An arginine on a strand of the target, a C39 family peptidase from Treponema, is the most distinctive residue of this site: the starting 76-residue minibinder meets both its backbone and its side chain. The structures and effects described here all come from prediction, and no binding has been measured.

Target sequence: MDFQDGFKCSGFSFAFVMRHWNISADGNSAYEKMPNKMRGGYVYPKGIFNFLSKNGFKVKYCRGNLNSLKNAVATGNPVIAMIKIRPDKNWLHYVPVVGYDGQNIFVAESLAELSNCNEPHYNRRIPAKEFKKLWNTAMPKMPLYANTFFTVER

Starting binder: MVKSVKFKVEEYRGKPVLKLDIDDDILGQIMYIFLDDGVSFEKARKIAKEGNKEVKGKTILEVAKIVKKLQKKAIN

Structure prediction before any mutation:
């Protein structure tokens, strides 16, 4: 899938949340149902919030720092971060954040070309310093949206 | 220009957070802004009061700049 033509990562992040509670879900079909899409297919954060809420989850949209993100992940509930695909491009991406250590953030990556490991619970390790650069996602179309993530409870 | 913007202090897991409520047709949503661990409820309330004063009559781009400034004030 070409990132320039579609932003279906929101659907795959939703499917990840569903599977966390053993509910079958398909990322492509979820994406097609999501509201609040930009021209070009990227789902606004409002759309992810609305779709998760419609499906019975308790959702908070948060802005913070690495410490607040790690604290949210440590609860064991699903966390979805909005990041750039590359630090030098405003190509936005949603990824589940599943863990961390002293040096890295661990994500469940739905884009095969961004995978860099083969662990049981995550397939991408991002150095914390690099993650902070990718996580700086504020732009003219979404000027408030840097260092943001969703927390999802059932 | 946004229809309304409001800051409120709430408690999350024993700590203050800023709840930012933006009424805007495209970008409007509630956002929970996490503060540094050392920020007291008293300081958080002062930040929210300042934020509410500053955001009156502002565009969404101007509100974003105000939020960034307020977060810097909340850093140790």
């Amino acid at each position: 899938m070409d990132f320039q033509d579609g932003f279906k990562c929101s659907g795959f992040s939703f499917a990840f949340v569903m599977r966390h509670w053993n509910i079958s879900a398909d990322g492509n079909s979820a994406y097609e149902k999501m509201p609040n899409k930009m021209r070009g297919g990227y789902v606004y954060p409002k759309g992810i919030f609305n779709f998760l809420s419609k499906n019975g989850f308790k959702v908070k949209y948060c802005r913070g720092n690495l410490n607040s993100l790690k604290n949210a992940v440590a609860t064991g509930n699903p966390v979805i971060a909005m990041i750039k695909i590359r630090p030098d491009k405003n190509w936005l991406h949603y990824v589940p954040v599943v863990g961390y250590d002293g040096q890295n953030i661990f994500v469940a990556e739905s884009l095969a070309e961004l995978s860099n490991c083969n662990e049981p619970h995550y397939n991408r390790r991002i150095p914390a310093k690099e993650f902070k650069k990718l996580w700086n996602t504020a732009m003219p179309k979404m000027p408030l949206y840097a260092n943001t993530f969703f927390t999802v409870e059932r | 220009m946004v229809k309304s913007v409001k800051f409120k202090v709430e408690e999350y897991r024993g700590k203050p957070v800023l709840k930012l409520d933006i009424d805007d047709d495209i970008l409007g949503q509630i956002m929970y802004i996490f503060l540094d661990d050392g920020v007291s409820f008293e300081k958080a309330r002062k930040i929210a009061k300042e934020g509410n004063k500053e955001v009156k009559g502002k565009t969404i781009l101007e509100v974003a700049k105000i939020v960034k400034k307020l977060q810097k004030k909340a850093i140790n």

The binder's third strand pairs with the target's Tyr61 and Arg63, while its second strand and second helix gather around the target's Leu144. Each candidate carries one mutation and is compared with the reference, the best design so far, which at first is the starting binder.

## Candidate 1: Val67Thr

Val67Thr is predicted to be neutral. In the binder's second helix, valine lies against target Arg63 and Leu144, whereas threonine keeps only Leu144. The two side chains have a similar branched shape, which may be why a hydroxyl is tolerated. Valine stays.

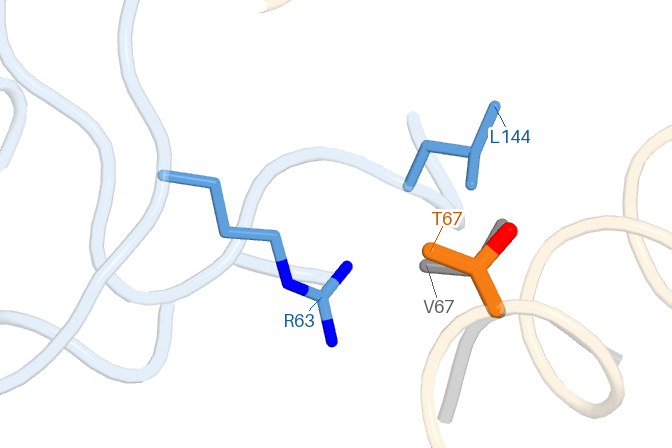
Val67Thr beside target Arg63 and Leu144, with the old side chain in gray, the new one in orange and target residues in blue. Dashes in these pictures mark polar contacts in a single prediction; the text follows the consensus of the predictions, so the two can differ.

## Candidate 2: Arg13Thr

Arg13Thr is predicted to be strongly deleterious. This loop arginine only grazes target Thr75, yet with threonine the binder has no reliable placement on the target. So light a contact does not explain the loss. The mutation is dropped.

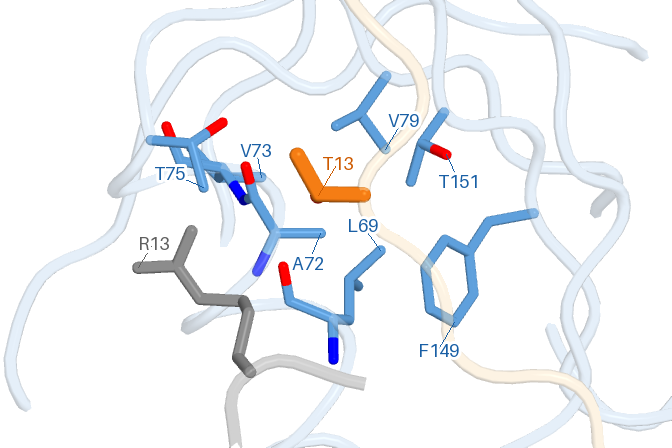
Arg13Thr, laid onto the reference pose, near target Ala72, Thr75 and Thr151.

## Candidate 3: Leu61Asp

Leu61Asp leaves predicted affinity about where it was. Leucine, in the second helix, rests on target Pro143; aspartate merely brushes Pro140 and Pro143, while binder Arg13 settles onto target Thr75. Tolerance of a charge suggests a partly exposed position. The reference is unchanged.

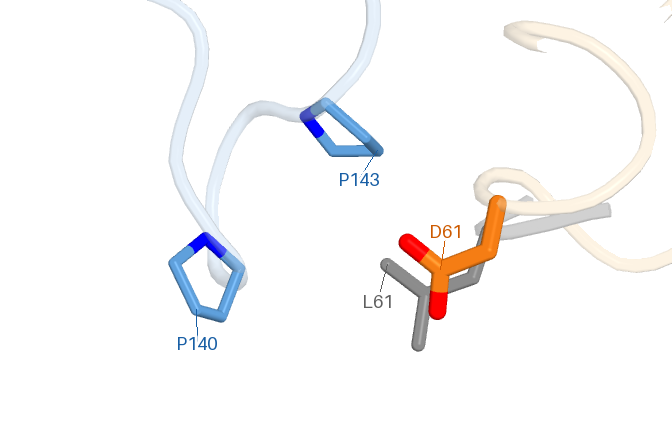
Leu61Asp with target Pro140 and Pro143.

## Candidate 4: Gln29Asn

Gln29Asn comes out level in the prediction. Glutamine, on the third strand, lies against target Tyr61, and the shorter asparagine makes no lasting contact. Binder Arg13 again gains contact with target Thr75. The glutamine's packing appears dispensable, though the mutation is not kept.

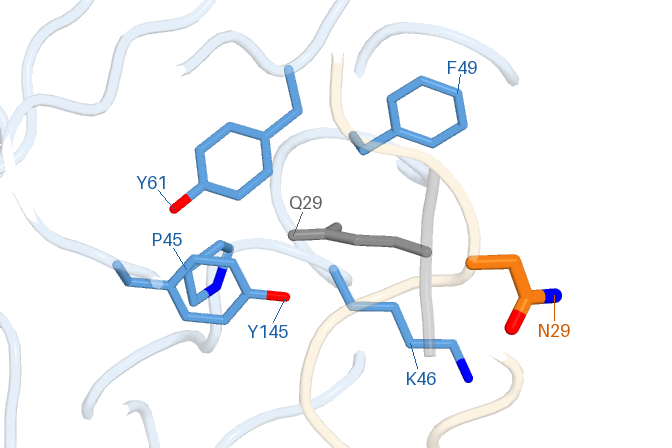
Gln29Asn near target Phe49, Tyr61 and Tyr145.

## Candidate 5: Lys68Arg

No real change in affinity is expected from Lys68Arg. Lysine, in the second helix, just reaches target Arg63, and arginine adds only a glancing touch on Pro143. One long, positive side chain replaces another at the fringe of the interface. Lysine remains.

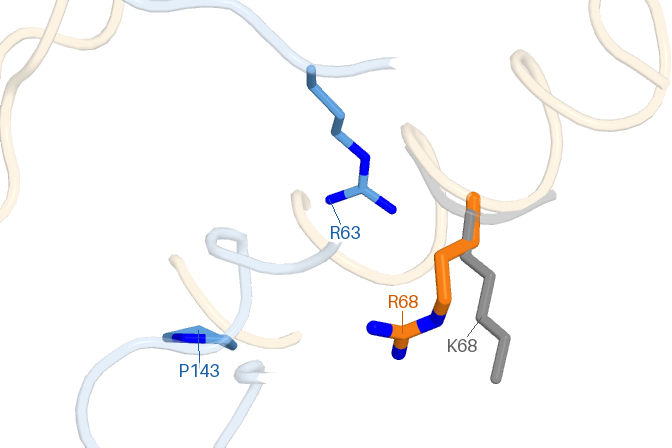
Lys68Arg with target Arg63 and Pro143.

## Candidate 6: Leu27Val

Leu27Val is predicted to be neutral. Leucine, on the third strand, leans on target Tyr44 and hydrogen-bonds through its backbone to Tyr145. The smaller valine hardly reaches Tyr145, and binder Gln71 stops packing against target Arg63. These contacts seem to contribute little in this pose. The reference stands.

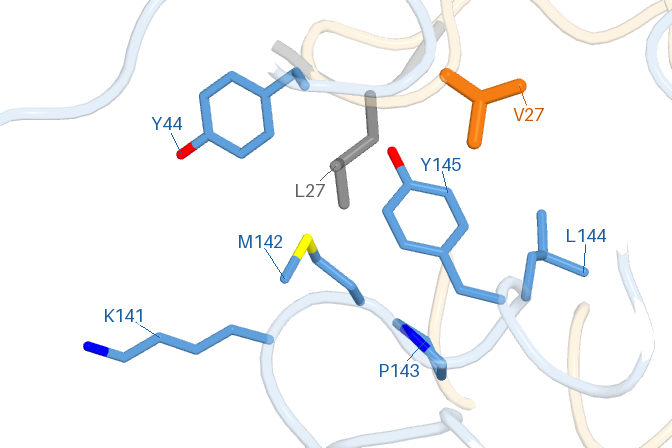
Leu27Val near target Tyr44, Met142 and Tyr145.

## Candidate 7: Gln29Glu

The prediction puts Gln29Glu on a par with the reference. Glutamate retains target Tyr61 and adds packing and a hydrogen bond with Tyr145. Meanwhile binder Asp25 loses its backbone bond to target Lys46, and binder Ile26 and Leu27 leave target Tyr44. Gains and losses may cancel, and glutamine stays.

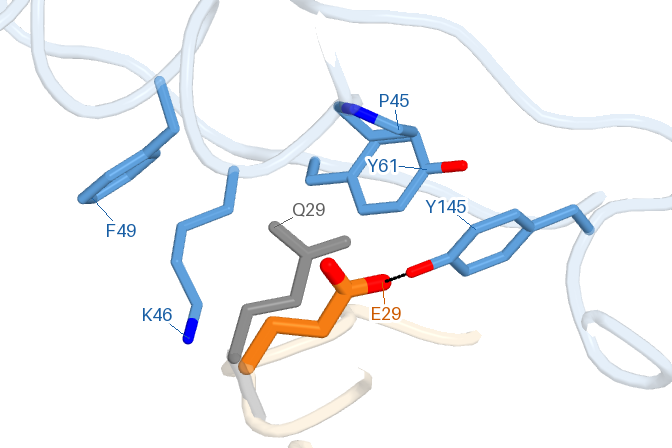
Gln29Glu near target Lys46, Tyr61 and Tyr145.

## Candidate 8: Met31Gln

Met31Gln is expected to enhance affinity. Methionine, on the third strand, lies among target Tyr61, Arg63, Leu144 and Tyr145. Glutamine instead touches target Phe49 and hydrogen-bonds to the backbone of Tyr61 through both its main chain and its side chain. An amide probably suits this spot because it can satisfy backbone groups that methionine can only cover. This candidate becomes the reference.

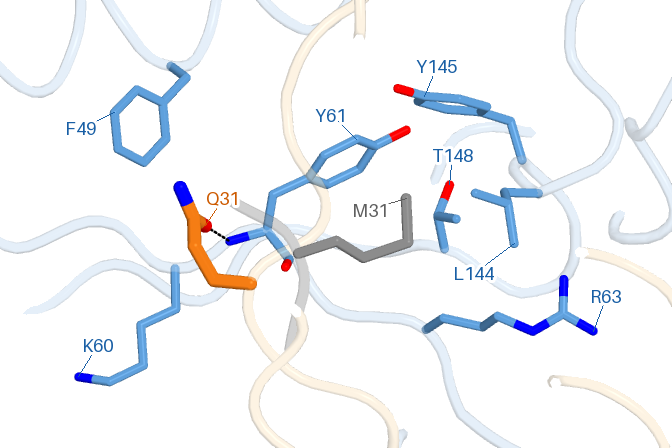
Met31Gln among target Phe49, Tyr61, Arg63, Leu144 and Tyr145.

## Candidate 9: Lys19Gln

Lys19Gln comes out ahead in the prediction. Neither side chain at this second-strand position has a lasting target contact. Elsewhere, binder Arg13 forms a salt bridge with target Glu153, binder Leu20 meets target Leu144, and binder Gln31 meets target Lys60. The benefit is presumably indirect, perhaps from removing a positive charge opposite a site rich in basic residues. Gln19 joins Gln31 in the reference.

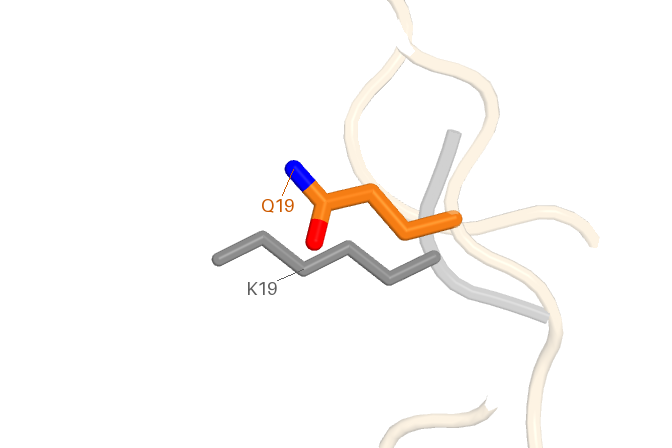
Lys19Gln, with no target residue near enough to draw.

## Candidate 10: Leu27Glu

Leu27Glu is predicted to be beneficial. In the current reference, leucine contacts target Tyr44, Met142 and Tyr145 and pairs its backbone with Lys46. Glutamate keeps both tyrosines and hydrogen-bonds to Tyr145, a polar interaction that neither the leucine nor the valine side chain can offer.

The surroundings shift too. Binder Ile26 gains target Lys141, and binder Gln31 packs against target Tyr61 and bonds to the backbone of target Leu144. The Arg13 salt bridge goes, as do backbone bonds from binder Asp25 to target Lys46 and from binder Gly28 to target Tyr145. The gain may therefore reflect the whole rearrangement. Glu27 is carried forward.

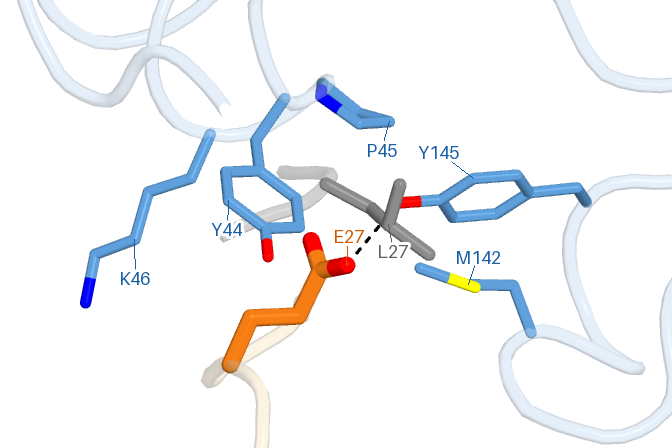
Leu27Glu, with the old binder laid onto the new pose, near target Tyr44, Lys46, Met142 and Tyr145.

## Candidate 11: Ile33Trp

Ile33Trp is expected to reduce affinity sharply. Both side chains, on the third strand, lie against target Arg63. With tryptophan, however, binder Val67 loses that arginine, binder Arg13 loses target Thr75, and binder Ile26 loses target Lys141. The bulky ring probably disturbs how the binder sits. Isoleucine is retained.

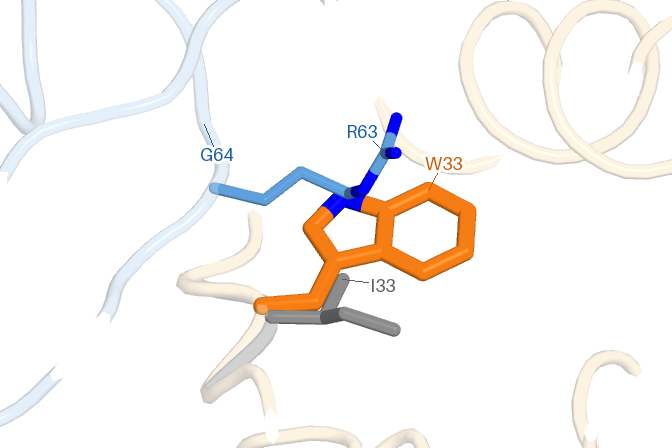
Ile33Trp with target Arg63 and Gly64.

## Candidate 12: Asn76Gln

Asn76Gln is predicted to be neutral. The binder's last residue makes no persistent target contact in either form, so a slightly longer amide has little to act on. The reference keeps asparagine.

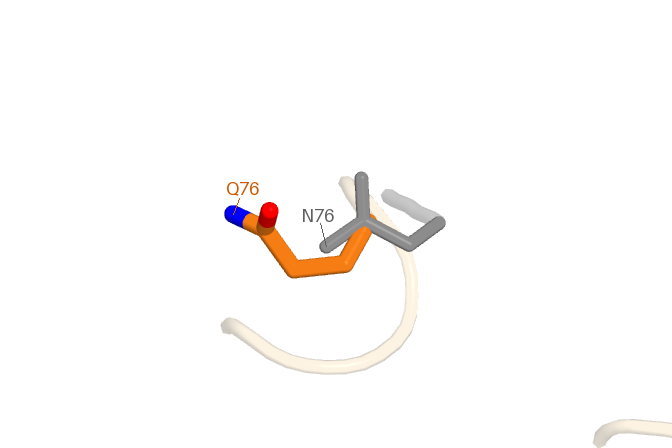
Asn76Gln, with no target residue in drawing range.

## Candidate 13: Thr59Ser

Thr59Ser comes out neither ahead nor behind in the prediction. This loop position just before the second helix does not engage the target with either side chain, and serine preserves the hydroxyl. Threonine stays.

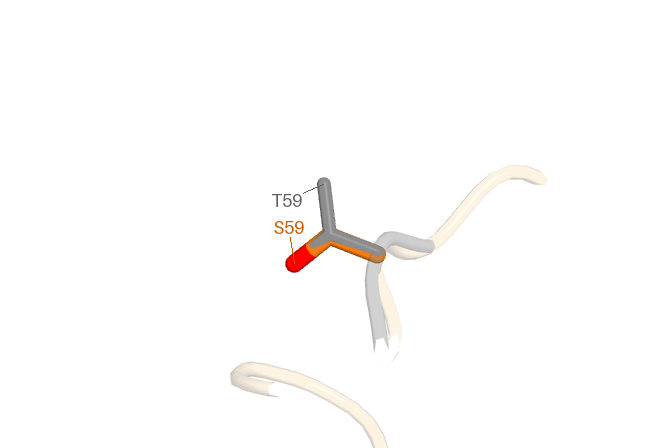
Thr59Ser, too far from the target for any of its residues to appear.

## Candidate 14: Gln31Leu

Gln31Leu is predicted to be deleterious. Leucine spreads over target Tyr61, Cys62 and Arg63 but cannot make glutamine's hydrogen bond to the Leu144 backbone. Binder Asp37 gains a bond to target Asn67, while binder Ile26, Glu27 and Ile33 lose target Lys141, Tyr44 and Arg63, respectively. As with methionine, nonpolar packing seems a poor substitute for the amide. Glutamine is kept.

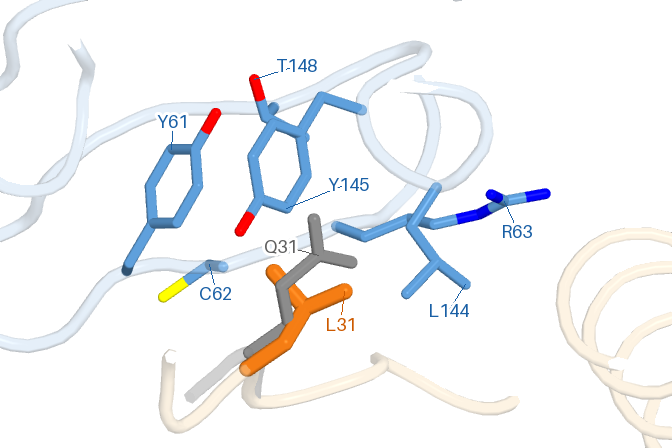
Gln31Leu among target Tyr61, Cys62, Arg63 and Leu144.

## Candidate 15: Gln31Lys

Gln31Lys comes out far behind in the prediction. Lysine pairs its backbone with target Tyr61 but lacks glutamine's packing there and its bond to Leu144. Binder Leu20 and Ile22 also come off target Leu144. Binder Ile26 trades target Lys141 for Met142 and a backbone bond to Tyr145, and binder Glu27 reaches Met142 as well. A positive charge is plausibly unwelcome near target Lys60 and Arg63. The mutation is discarded.

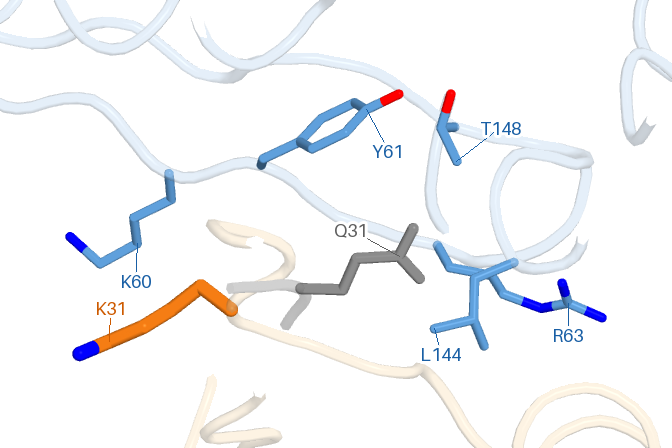
Gln31Lys near target Lys60, Tyr61, Arg63 and Leu144.

## Candidate 16: Tyr32Leu

A large drop in affinity is expected from Tyr32Leu. Like tyrosine, leucine on the third strand touches target Lys60 and Cys62 and pairs its backbone with Tyr61 and Arg63. The contacts thus leave the result unexplained, although a flat ring may cover this surface or support the strand better. Tyrosine remains.

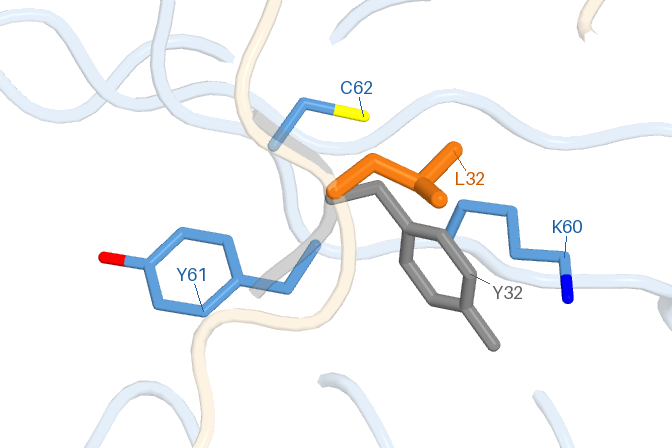
Tyr32Leu with target Lys60, Tyr61 and Cys62.

## Candidate 17: Gln31Thr

Gln31Thr is predicted to be strongly deleterious. Threonine still touches target Tyr61 but loses the bond to the Leu144 backbone, probably because it is too short. Binder Glu27 gives up target Tyr44 for Met142 and bonds to Tyr145 through its backbone instead of its side chain, while binder Gln29 gains target Tyr61. Polarity alone seems insufficient, and the reference holds.

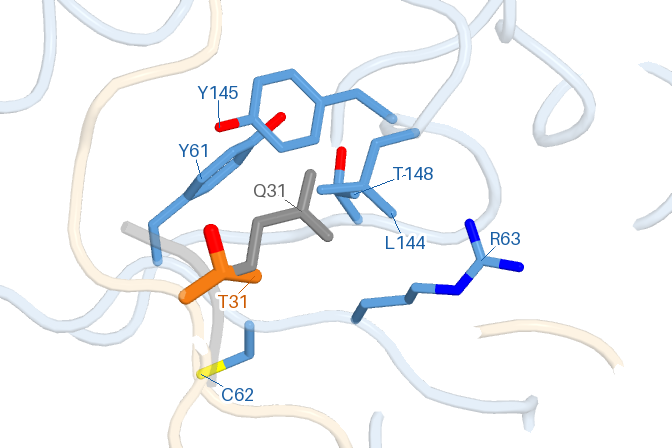
Gln31Thr near target Tyr61, Arg63, Leu144 and Tyr145.

## Candidate 18: Ile26Leu

The prediction places Ile26Leu well behind the reference. In the loop before the third strand, isoleucine contacts target Tyr44 and Lys141. Leucine keeps Tyr44 but swaps Lys141 for Met142, and binder Glu27 no longer packs against target Tyr145. Since the two are isomers, branching is the likely difference. Isoleucine stays.

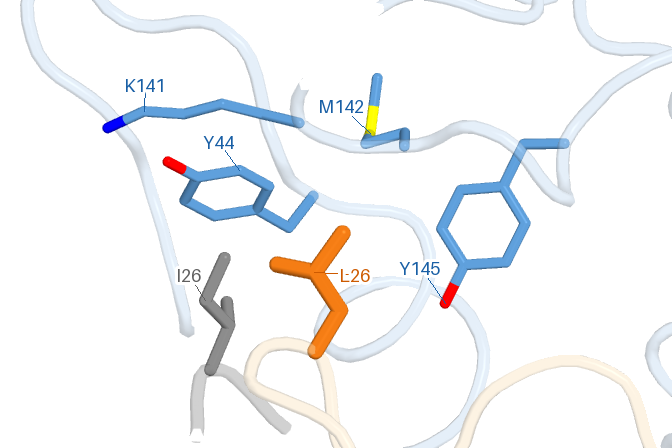
Ile26Leu, with the old binder laid onto the new pose, near target Tyr44, Lys141, Met142 and Tyr145.

## Candidate 19: Gln71Ile

Gln71Ile is expected to reduce affinity substantially. Glutamine, in the second helix, hydrogen-bonds to target Arg63, which the nonpolar isoleucine only skims. Binder Val67 loses that arginine too, binder Ala64 leaves target Leu144, and binder Ile26 leaves target Lys141, although binder Gln29 gains target Tyr61. The hydrogen bond may help anchor the helix. The mutation is not adopted.

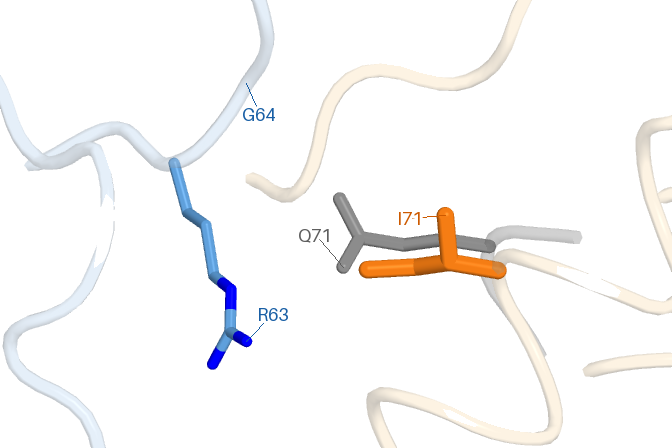
Gln71Ile with target Arg63 and Gly64.

## The resulting design

The best design overall is candidate 10, which carries Lys19Gln+Leu27Glu+Met31Gln. It comes out far ahead of the starting binder in the prediction, with a confidently modelled interface.

Final binder: MVKSVKFKVEEYRGKPVLQLDIDDDIEGQIQYIFLDDGVSFEKARKIAKEGNKEVKGKTILEVAKIVKKLQKKAIN

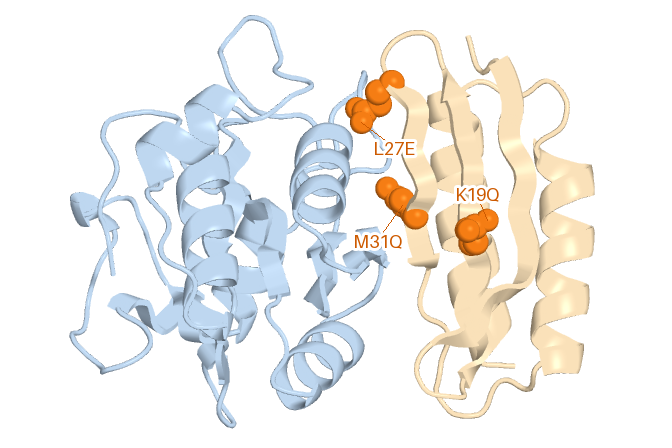
The final complex, with the target in pale blue, the binder in pale orange and the Lys19Gln, Leu27Glu and Met31Gln side chains as orange spheres.

## What the target wants

The predictions favor a binder that pairs its backbone with target Tyr61 and Arg63 through positions 32 and 34. Binder Phe34 covers target Cys62, Gly64, Ser68 and Phe149, and binder Leu20, Ile22, Ile60, Ala64 and Val67 form a nonpolar cradle for target Leu144. Of these side chains, only Val67 is varied here, so the roles of the others are inferred from structure alone.

Specific polar groups are favored around this core. Binder position 31 prefers glutamine, long and uncharged enough to reach the target's backbone, over methionine, leucine, lysine or threonine. Glutamate at 27 bonds to target Tyr145, and glutamine at 71 bonds to target Arg63. Away from the target, glutamine is preferred to lysine at 19.

The predictions also favor keeping the binder's aromatic Tyr32, its branched Ile26 and Ile33, and its long, charged Arg13. Changes to avoid are leucine at 26 or 32, tryptophan at 33, threonine at 13 and isoleucine at 71. Binder positions 29, 59, 61, 67, 68 and 76 tolerate the substitutions tried, with no predicted gain.